Remodeling an antibody interface on a small bacterial protein

An asparagine near the start of a helix sits where both chains of an antibody meet their target, the UPF0122 protein E7411_01700 from an Oscillospiraceae bacterium. The site comprises this helix, the end of the previous one and the loop between them. All structures here are models, and every change in binding is calculated rather than measured.

The target sequence is: MAKDLKMCVLLDIYGELLTEKQYEIMDFYYNQDYSLAEISEHLDITRQGVRDSIKRSEQTLIEFEDKLNLSEKFGSNRENFEKISKILKEMSHYNNTRIRDNKLQGWLSEMAGIIDKLEL

The starting antibody Fv, numbered sequentially along each chain, is: VH: EVQLVESGGGLVQPGGSLRLSCAASGFTIRSHQMHWVRQAPGKGLEWVASIWVRIDVSSYADSVKGRFTISADTSKNTAYLQMNSLRAEDTAVYYCARDLYTKKPGGYYTTEYPIAYWGQGTLVTVSS VL: DIQMTQSPSSLSASVGDRVTITCRASQSISNDLAWYQQKPGKAPKLLIYSASTLQSGVPSRFSGSRSGTDFTLTISSLQPEDFATYYCQQSYITPFTFGQGTKVEIK

In silico complex, binder last:
């Protein structure tokens, strides 16, 4: 059964709005990539109970996104950050081959690092 | 505690190859400029190569261009110097080094990228 | 490429002396000049960067200054542990270059 990677994003954004138990099961399933059977054994609950908790939590996360649209807003920023990252790579190459200014290269590397942190 | 440990030096014949490794600890090399600097016996310091690891941008001294390749493997936190077509004049102690850079809160940028932290070096001898 | 001309190539001085080592760049390098100390069999140690900024843990008797393309390392009162070879290095543009070194010997 394929896990929806978009659900990992919703869990990151809205996971604190879930109960502690709901979050624990969702974290095992989506972030730690446990199977339903593995979660069932680990938490000593039925596979049906695990499945029901995941389904309810997924619906809750989807309802929050439908109302708040934070995942879509972060997606737009990701596209902008990808454009900036491409420009930085082109500037780095230009500097390395034409100007060779070490400070400029360092600043471009720091900007790339900032973009790396924001793409989450 | 920044540490850099070089390895891979040794005796090699002219025309041969060696790969030097620089295992880093106490920091993540991805955020830094890494360097190789060499010193022939009884001689001064000579810069060999540098790499800005995050952006994968490297540069070389003219004396080694086309023969040496600097690289990094962030998963092993290790920098490398692949040395090909070795010559007698490449005989030296090879130092791995890191820049001074320390990330500052608030995104302030500085011109503080001097070579700051050095390993103890590994000897490469090119002799027939 | 930028040549770094360092002088003198060697000097002898007594404990307590004021020692001055100079380094000239063949073109402007802004303040992108560092000074290193190297003792026999050891790796270099950063003393000063950005021409005049003292590295953490370096004694205050070391200082650096700039006048145009001329850079100076000064040891205000030479100590026995200051016996070493000193190098300047520009990091303004690649290729980076070192001066040829100054050996400081204690009389």
């Amino acid at each position: 059964m394929a896990k929806d990677l978009k659900m990992c994003v919703l869990l990151d954004i809205y996971g604190e709005l879930l109960t502690e138990k709901q979050y624990e099961i969702m974290d095992f399933y989506y972030n730690q990539d446990y199977s339903l059977a593995e979660i069932s054994e680990h938490l000593d609950i039925t596979r049906q109970g695990v499945r029901d908790s995941i389904k309810r939590s997924e619906q809750t996360l989807i309802e929050f996104e439908d109302k708040l649209n934070l995942s879509e807003k972060f997606g737009s920023n990701r596209e902008n950050f990808e454009k900036i990252s491409k420009i930085l790579k082109e500037m780095s190459h230009y500097n390395n081959t034409r100007i060779r200014d070490n400070k400029l290269q360092g600043w471009l590397s720091e900007m790339a690092g900032i973009i790396d942190k924001l793409e989450l | 505690e920044v540490q850099l440990v070089e390895s891979g030096g040794g005796l090699v014949q002219p025309g041969g190859s060696l790969r030097l490794s620089c295992a880093a600890s106490g920091f993540t090399i991805r955020s830094h400029q890494m360097h190789w600097v060499r010193q022939a016996p009884g001689k001064g310091l000579e810069w060999v190569a540098s790499i800005w690891v995050r952006i994968d941008v490297s540069s070389y001294a003219d004396s080694v261009k086309g023969r040496f390749t600097i690289s990094a493997d962030t998963s092993k936190n290790t920098a490398y110097l692949q040395m090909n077509s070795l010559r007698a004049e490449d005989t030296a102690v090879y130092y791995c080094a890191r820049d001074l850079y320390t990330k500052k809160p608030g995104g302030y940028y500085t011109t503080e990228y001097p070579i700051a932290y050095w390993g103890q070096g590994t000897l490469v001898t090119v002799s027939s | 490429d930028i040549q770094m001309t360092q002088s003198p190539s060697s000097l002898s001085a007594s404990v307590g002396d004021r020692v001055t080592i100079t380094c000239r760049a063949s073109q402007s390098i802004s303040n992108d000049l560092a000074w290193y100390q190297q003792k026999p069999g050891k790796a270099p140690k950063l003393l000063i960067y950005s021409a005049s900024t003292l590295q953490s843990g370096v004694p205050s008797r070391f200082s650096g200054s700039r006048s145009g393309t001329d850079f100076t390392l000064t040891i205000s009162s030479l100590q026995p542990e200051d016996f070493a070879t000193y190098y300047c290095q520009q990091s303004y543009i690649t290729p980076f270059t070192f001066g040829q070194g100054t050996k400081v010997e204690i009389k």

That asparagine is Asn102. Antibody residues are marked heavy or light, and all others belong to the target. Each design is compared with the incumbent, the best design so far, which is initially the starting antibody.

The first design is heavy R30Y/S58P. Heavy Arg30, in CDR-H1, forms a salt bridge with Asp116, and the backbone of heavy Ser58, in CDR-H2, hydrogen bonds to Asn96. Predicted affinity is essentially unchanged, so the incumbent stays. The tyrosine hydrogen bonds to Asp116, and the proline keeps the backbone bond. The antibody shifts, and heavy Arg54 trades its own salt bridge with Asp116 for hydrogen bonds to Ser109. The new polar contacts may offset the lost charge pairs.

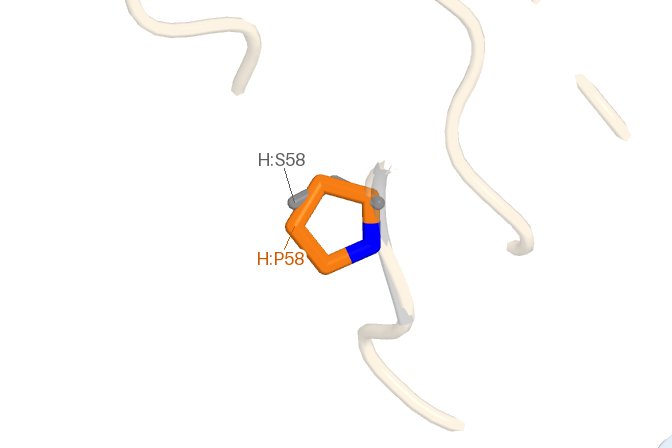
Heavy S58P, with no target residue near enough to draw; close-ups show old side chains in gray, new ones in orange and target residues in blue. Throughout, dashed lines are the polar contacts of just the one model drawn; only those that persist from model to model count as bonds in the text.

The next design combines heavy R54A/S58N with light D32L. Besides pairing with Asp116, heavy Arg54 lies against Ala112 and Gly113, while light Asp32, in CDR-L1, forms a salt bridge with Lys103. The combination is expected to hurt. In a shifted pose, the alanine only grazes Ser109 and the leucine has no lasting contact, although heavy Asn58 preserves the backbone bond. Losing charge pairs on both chains probably accounts for the decline.

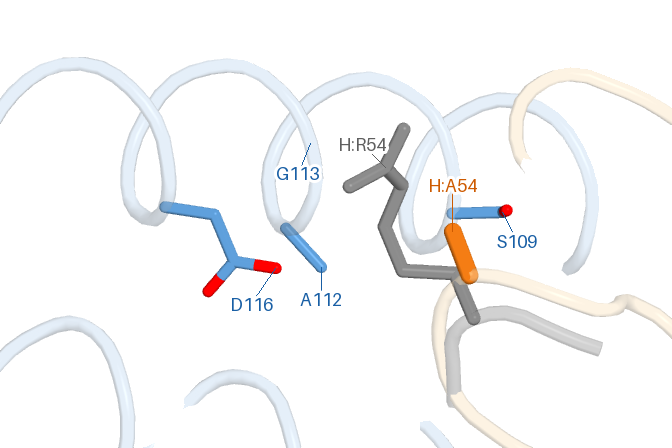
Heavy R54A with target Ser109, Ala112, Gly113 and Asp116.

In heavy Q33V/W52T/K103Y, the replacements fall on a glutamine that hydrogen bonds to Asn102, a tryptophan that covers Gln105, Gly106 and Ser109, and a CDR-H3 lysine close to the like charge of Lys117. This is a far poorer predicted binder, and it cannot be placed reliably on the target. Glycine leaves an open patch on a helix that a broad ring can fill, so shrinking the tryptophan is a plausible cause. Valine also cannot supply the glutamine's hydrogen bond.

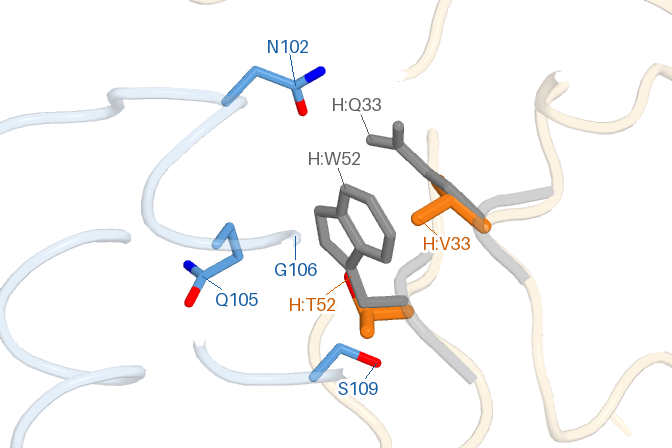
Heavy W52T/Q33V laid onto the incumbent's pose, with target Asn102, Gln105, Gly106 and Ser109.

Heavy I55L/Y101N comes next, together with light D32R. Heavy Ile55 rests on Gln105 and Ser109, heavy Tyr101 rests on Glu110, and light Asp32 pairs with Lys103. The calculation disfavors this design. The antibody moves, carrying the leucine to Ser85, Ala112 and Ile115, and neither the asparagine nor the arginine holds a contact. Putting a positive charge opposite Lys103 may help drive the move.

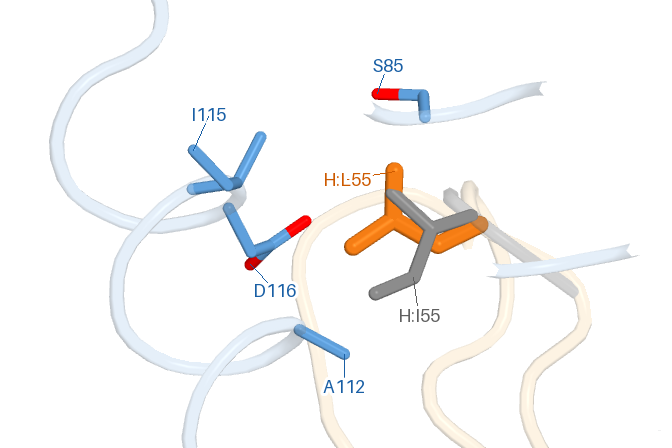
Heavy I55L, with the incumbent laid onto the new pose, beside target Ser85, Ala112, Ile115 and Asp116.

Another design joins heavy T110L to light D32R/I93W/F96T. Heavy Thr110 makes a backbone hydrogen bond to Trp107 and light Asp32 meets Lys103, while in CDR-L3 light Ile93 lies against Arg100 and light Phe96 against Asn102. Predicted affinity is lower, and no dependable pose emerges. The charge reversal opposite Lys103 is again a suspect, though any of the replacements could contribute.

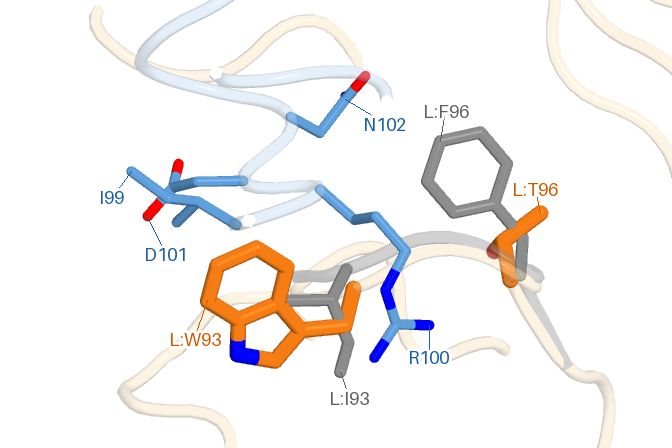
Light I93W/F96T laid onto the incumbent's pose, with target Ile99, Arg100, Asp101 and Asn102.

Heavy Q33Y/I55N/T111Q/Y113Q alters all three heavy loops. Heavy Gln33 bonds to Asn102, heavy Ile55 covers Gln105 and Ser109, and heavy Thr111 brushes Lys103 and Trp107. Heavy Tyr113 lies on Gly106 and hydrogen bonds to its backbone and to Glu110. The set is computed to be strongly unfavorable, leaving the pose uncertain. Glutamine probably cannot match a tyrosine that offers both a flat surface and a hydroxyl group, and asparagine makes heavy position 55 less suited to nonpolar packing.

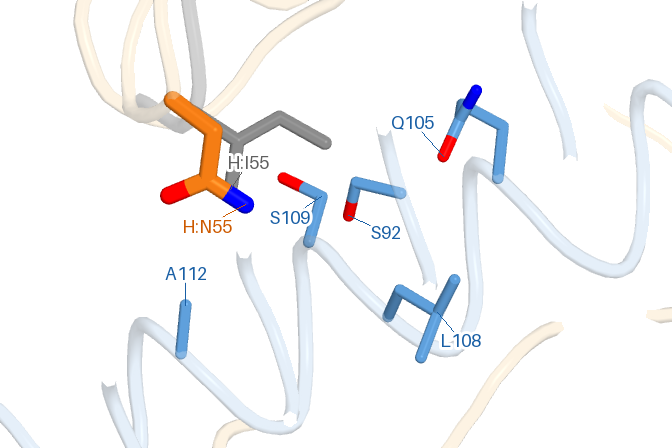
Heavy I55N laid onto the incumbent's pose, with target Ser92, Gln105, Leu108, Ser109 and Ala112.

Heavy W52N/V57L is paired with light Y92T. Heavy Trp52 spans the helix at Gly106, heavy Val57 touches Asn96 and Gln105, and light Tyr92 bonds to Asn102 backbone to backbone. Predicted affinity is much lower, and again the model finds no convincing pose. Both designs that shrink heavy Trp52 behave this way, which suggests that its ring matters, although neither changes it alone.

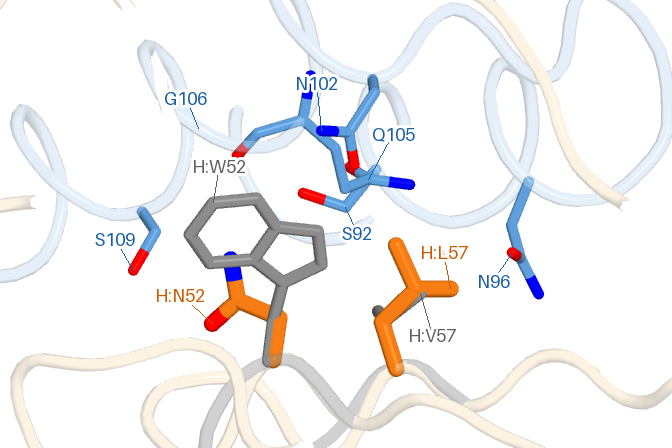
Heavy V57L/W52N laid onto the incumbent's pose, with target Ser92, Asn96, Asn102, Gln105, Gly106 and Ser109.

Heavy I55L/V57S concerns only CDR-H2, where the isoleucine contacts Gln105 and Ser109 and the valine contacts Asn96 and Gln105. The pair is computed to be favorable, and this design becomes the incumbent. The leucine keeps the old contacts and also reaches Leu108. The serine hydrogen bonds to Asn96 and Gln105, and heavy Trp52 gains a hydrogen bond to Asn102. Each side chain seems to match its neighbors, leucine against leucine and a hydroxyl among amides. The earlier setback involving I55L may therefore have come from its companions.

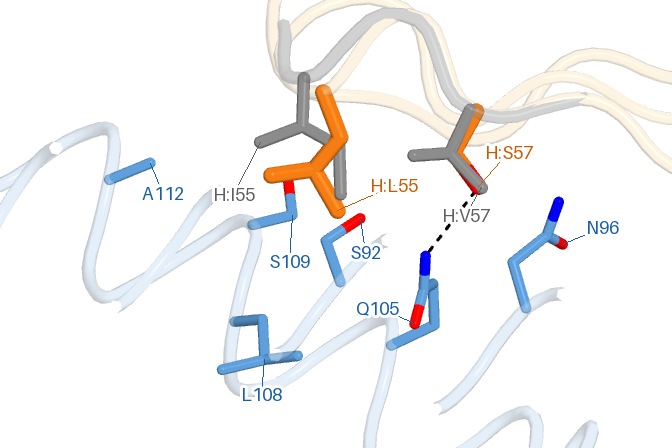
Heavy I55L/V57S with target Ser92, Asn96, Gln105, Leu108, Ser109 and Ala112.

On this background, heavy S58L is combined with light P95Q. The serine's backbone bonds to Asn96, and the proline only skims Arg100. The result is a poorer predicted binder. The leucine retains the backbone bond and the glutamine settles against Arg100, but light Tyr92 and light Thr94 lose backbone hydrogen bonds to Asn102 and Arg100, respectively. A salt bridge from light Asp1 to Arg100 also disappears. Proline restricts backbone shape, so removing it may loosen CDR-L3.

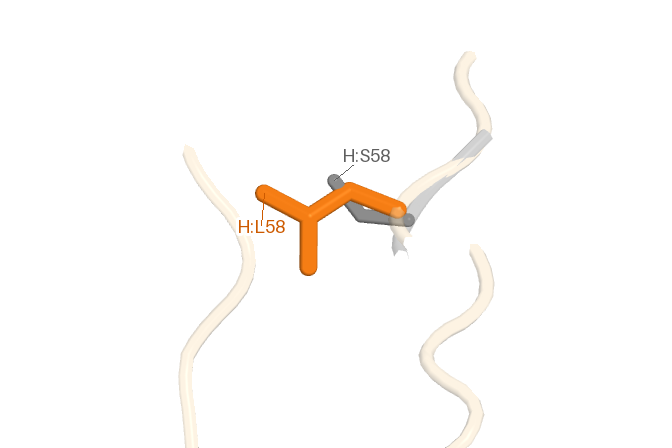
Heavy S58L, with no target residue close enough to be drawn.

In heavy S59V/T110W, the serine being replaced hydrogen bonds to Asn96, and the threonine, in the present incumbent, makes only glancing contact with Glu110. These replacements are expected to hurt. Valine, lacking a hydroxyl, hardly meets Asn96, and the tryptophan makes a backbone hydrogen bond to Glu110 without packing its ring. The likely cost is a polar partner for Asn96, with little return from the added bulk.

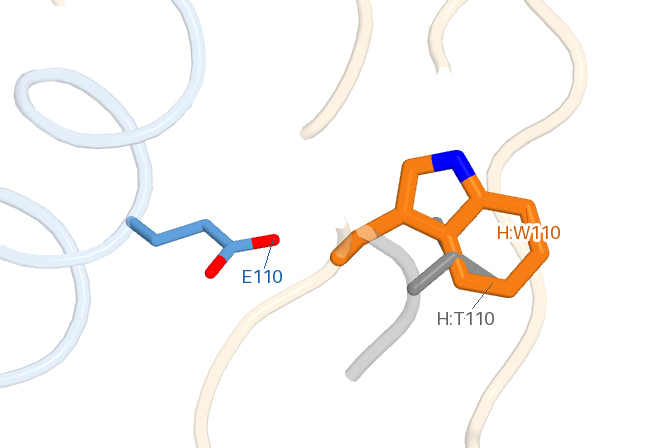
Heavy T110W with target Glu110.

Light Y92R/T94W/F96S reworks CDR-L3. Light Tyr92 and light Thr94 use their backbones to bond to Asn102 and Arg100, respectively, and light Phe96 lies against Asn102. Predicted affinity is higher, making this the new incumbent. The backbone bonds survive, and the arginine adds a salt bridge to Asp101, despite lying near the positive Lys103. The tryptophan spreads across Asn96, Arg100, Asn102 and Gln105 and hydrogen bonds to Asn102. The serine makes no stable contact, but may leave room for that ring. These additions apparently outweigh the loss of the light Asp1 salt bridge and the approach of heavy Lys65 to Arg100.

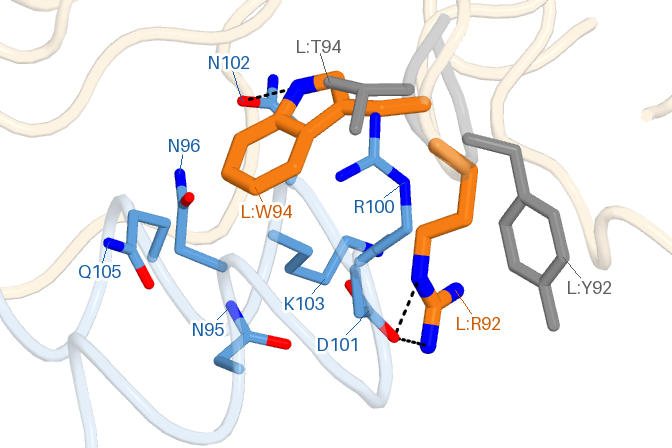
Light T94W/Y92R with target Asn95, Asn96, Arg100, Asp101, Asn102, Lys103 and Gln105.

Heavy R54K/L55F/S57I/T110I follows. The arginine pairs with Asp116, the leucine sits on Gln105, Leu108 and Ser109, the serine bonds to Asn96 and Gln105, and the threonine brushes Glu110. The calculation strongly disfavors the design and yields no trustworthy pose. Isoleucine cannot make the serine's hydrogen bonds, and phenylalanine may be too bulky for the leucine's place.

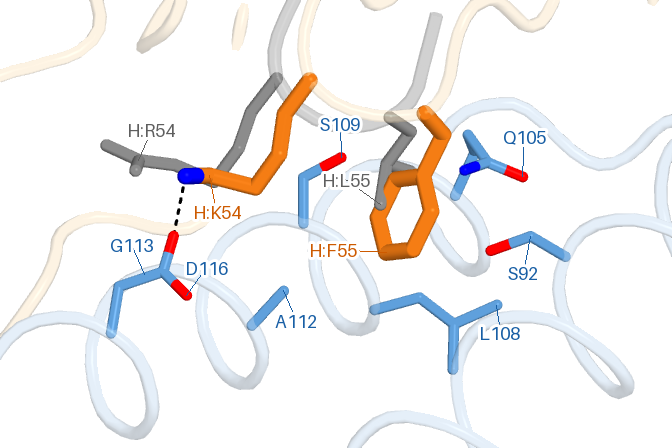
Heavy L55F/R54K laid onto the incumbent's pose, with target Ser92, Gln105, Leu108, Ser109, Ala112, Gly113 and Asp116.

Heavy L55F is then tested with light I93M. The leucine packs against the helix around Leu108, and the isoleucine now touches Asp101. This too is a much poorer predicted binder whose placement is unresolved. Heavy Phe55 is the common element in these two designs, which strengthens the inference that a rigid ring fits badly here, though methionine may share the blame.

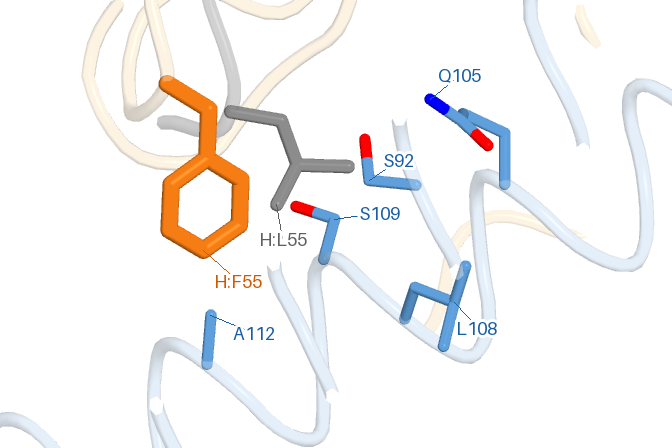
Heavy L55F laid onto the incumbent's pose, with target Ser92, Gln105, Leu108, Ser109 and Ala112.

Heavy R30K/Y108R/E112D is combined with light I93F. Heavy Arg30 pairs with Asp116, heavy Tyr108 grazes Glu110, heavy Glu112 has no regular target contact, and light Ile93 touches Asp101. The combination is expected to help, and it replaces the incumbent. The replaced positions explain little: the lysine loses the salt bridge, while the others contact the target much as before. Nearby, however, heavy Thr110 gains a hydrogen bond to Glu110, heavy Thr111 a backbone bond to Lys103, and heavy Tyr113 a bond to the backbone of Trp107. CDR-H3 may simply sit better against the helix.

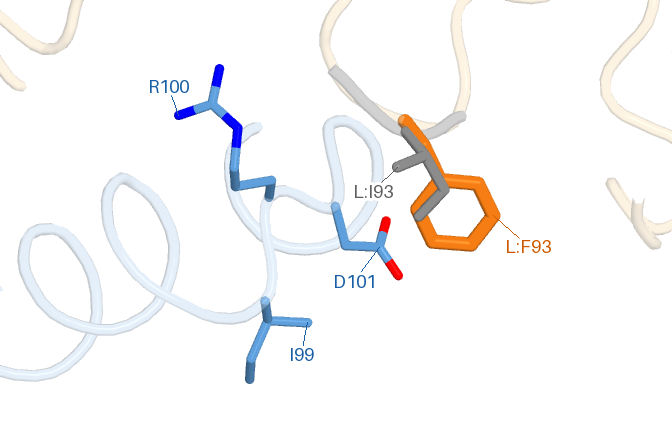
Light I93F with target Ile99, Arg100 and Asp101.

This last design is the best overall, with a confidently modeled interface and a predicted affinity far higher than at the start. It carries heavy R30K/I55L/V57S/Y108R/E112D and light Y92R/I93F/T94W/F96S.

Its sequence is: VH: EVQLVESGGGLVQPGGSLRLSCAASGFTIKSHQMHWVRQAPGKGLEWVASIWVRLDSSSYADSVKGRFTISADTSKNTAYLQMNSLRAEDTAVYYCARDLYTKKPGGRYTTDYPIAYWGQGTLVTVSS VL: DIQMTQSPSSLSASVGDRVTITCRASQSISNDLAWYQQKPGKAPKLLIYSASTLQSGVPSRFSGSRSGTDFTLTISSLQPEDFATYYCQQSRFWPSTFGQGTKVEIK

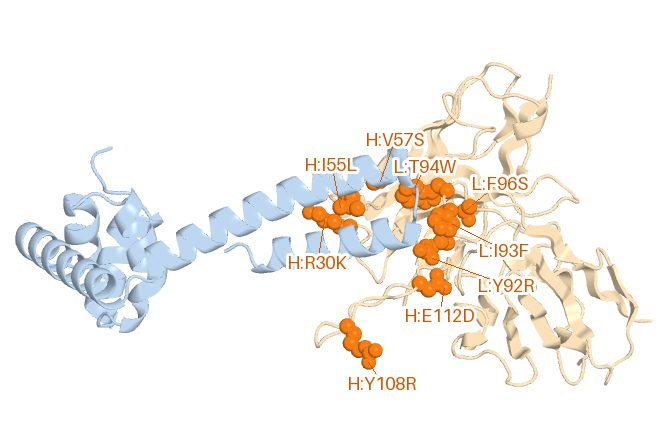
The whole final complex, with the target in pale blue, the antibody in pale orange and side chains that differ from the start as orange spheres.

Because the replacements came in groups, individual preferences remain inferences. The predictions favor aromatic cover over Gly106 from heavy Trp52 and heavy Tyr113, a leucine at heavy 55 reaching Leu108, and a small hydroxyl side chain at heavy 57 for Asn96 and Gln105. They favor surrounding Asn102 with hydrogen bonds from heavy Gln33, heavy Trp52 and CDR-L3, where light Trp94 also supplies broad packing. Complementary charges complete the interface: light Asp32 for Lys103, light Arg92 for Asp101 and heavy Arg54 for Asp116. The changes to avoid, by these calculations, are shrinking heavy Trp52 or heavy Tyr113, placing phenylalanine at heavy 55, putting larger nonpolar residues at heavy 57 or 110, removing the negative charge at light 32, and disturbing the backbone bonds of CDR-L3.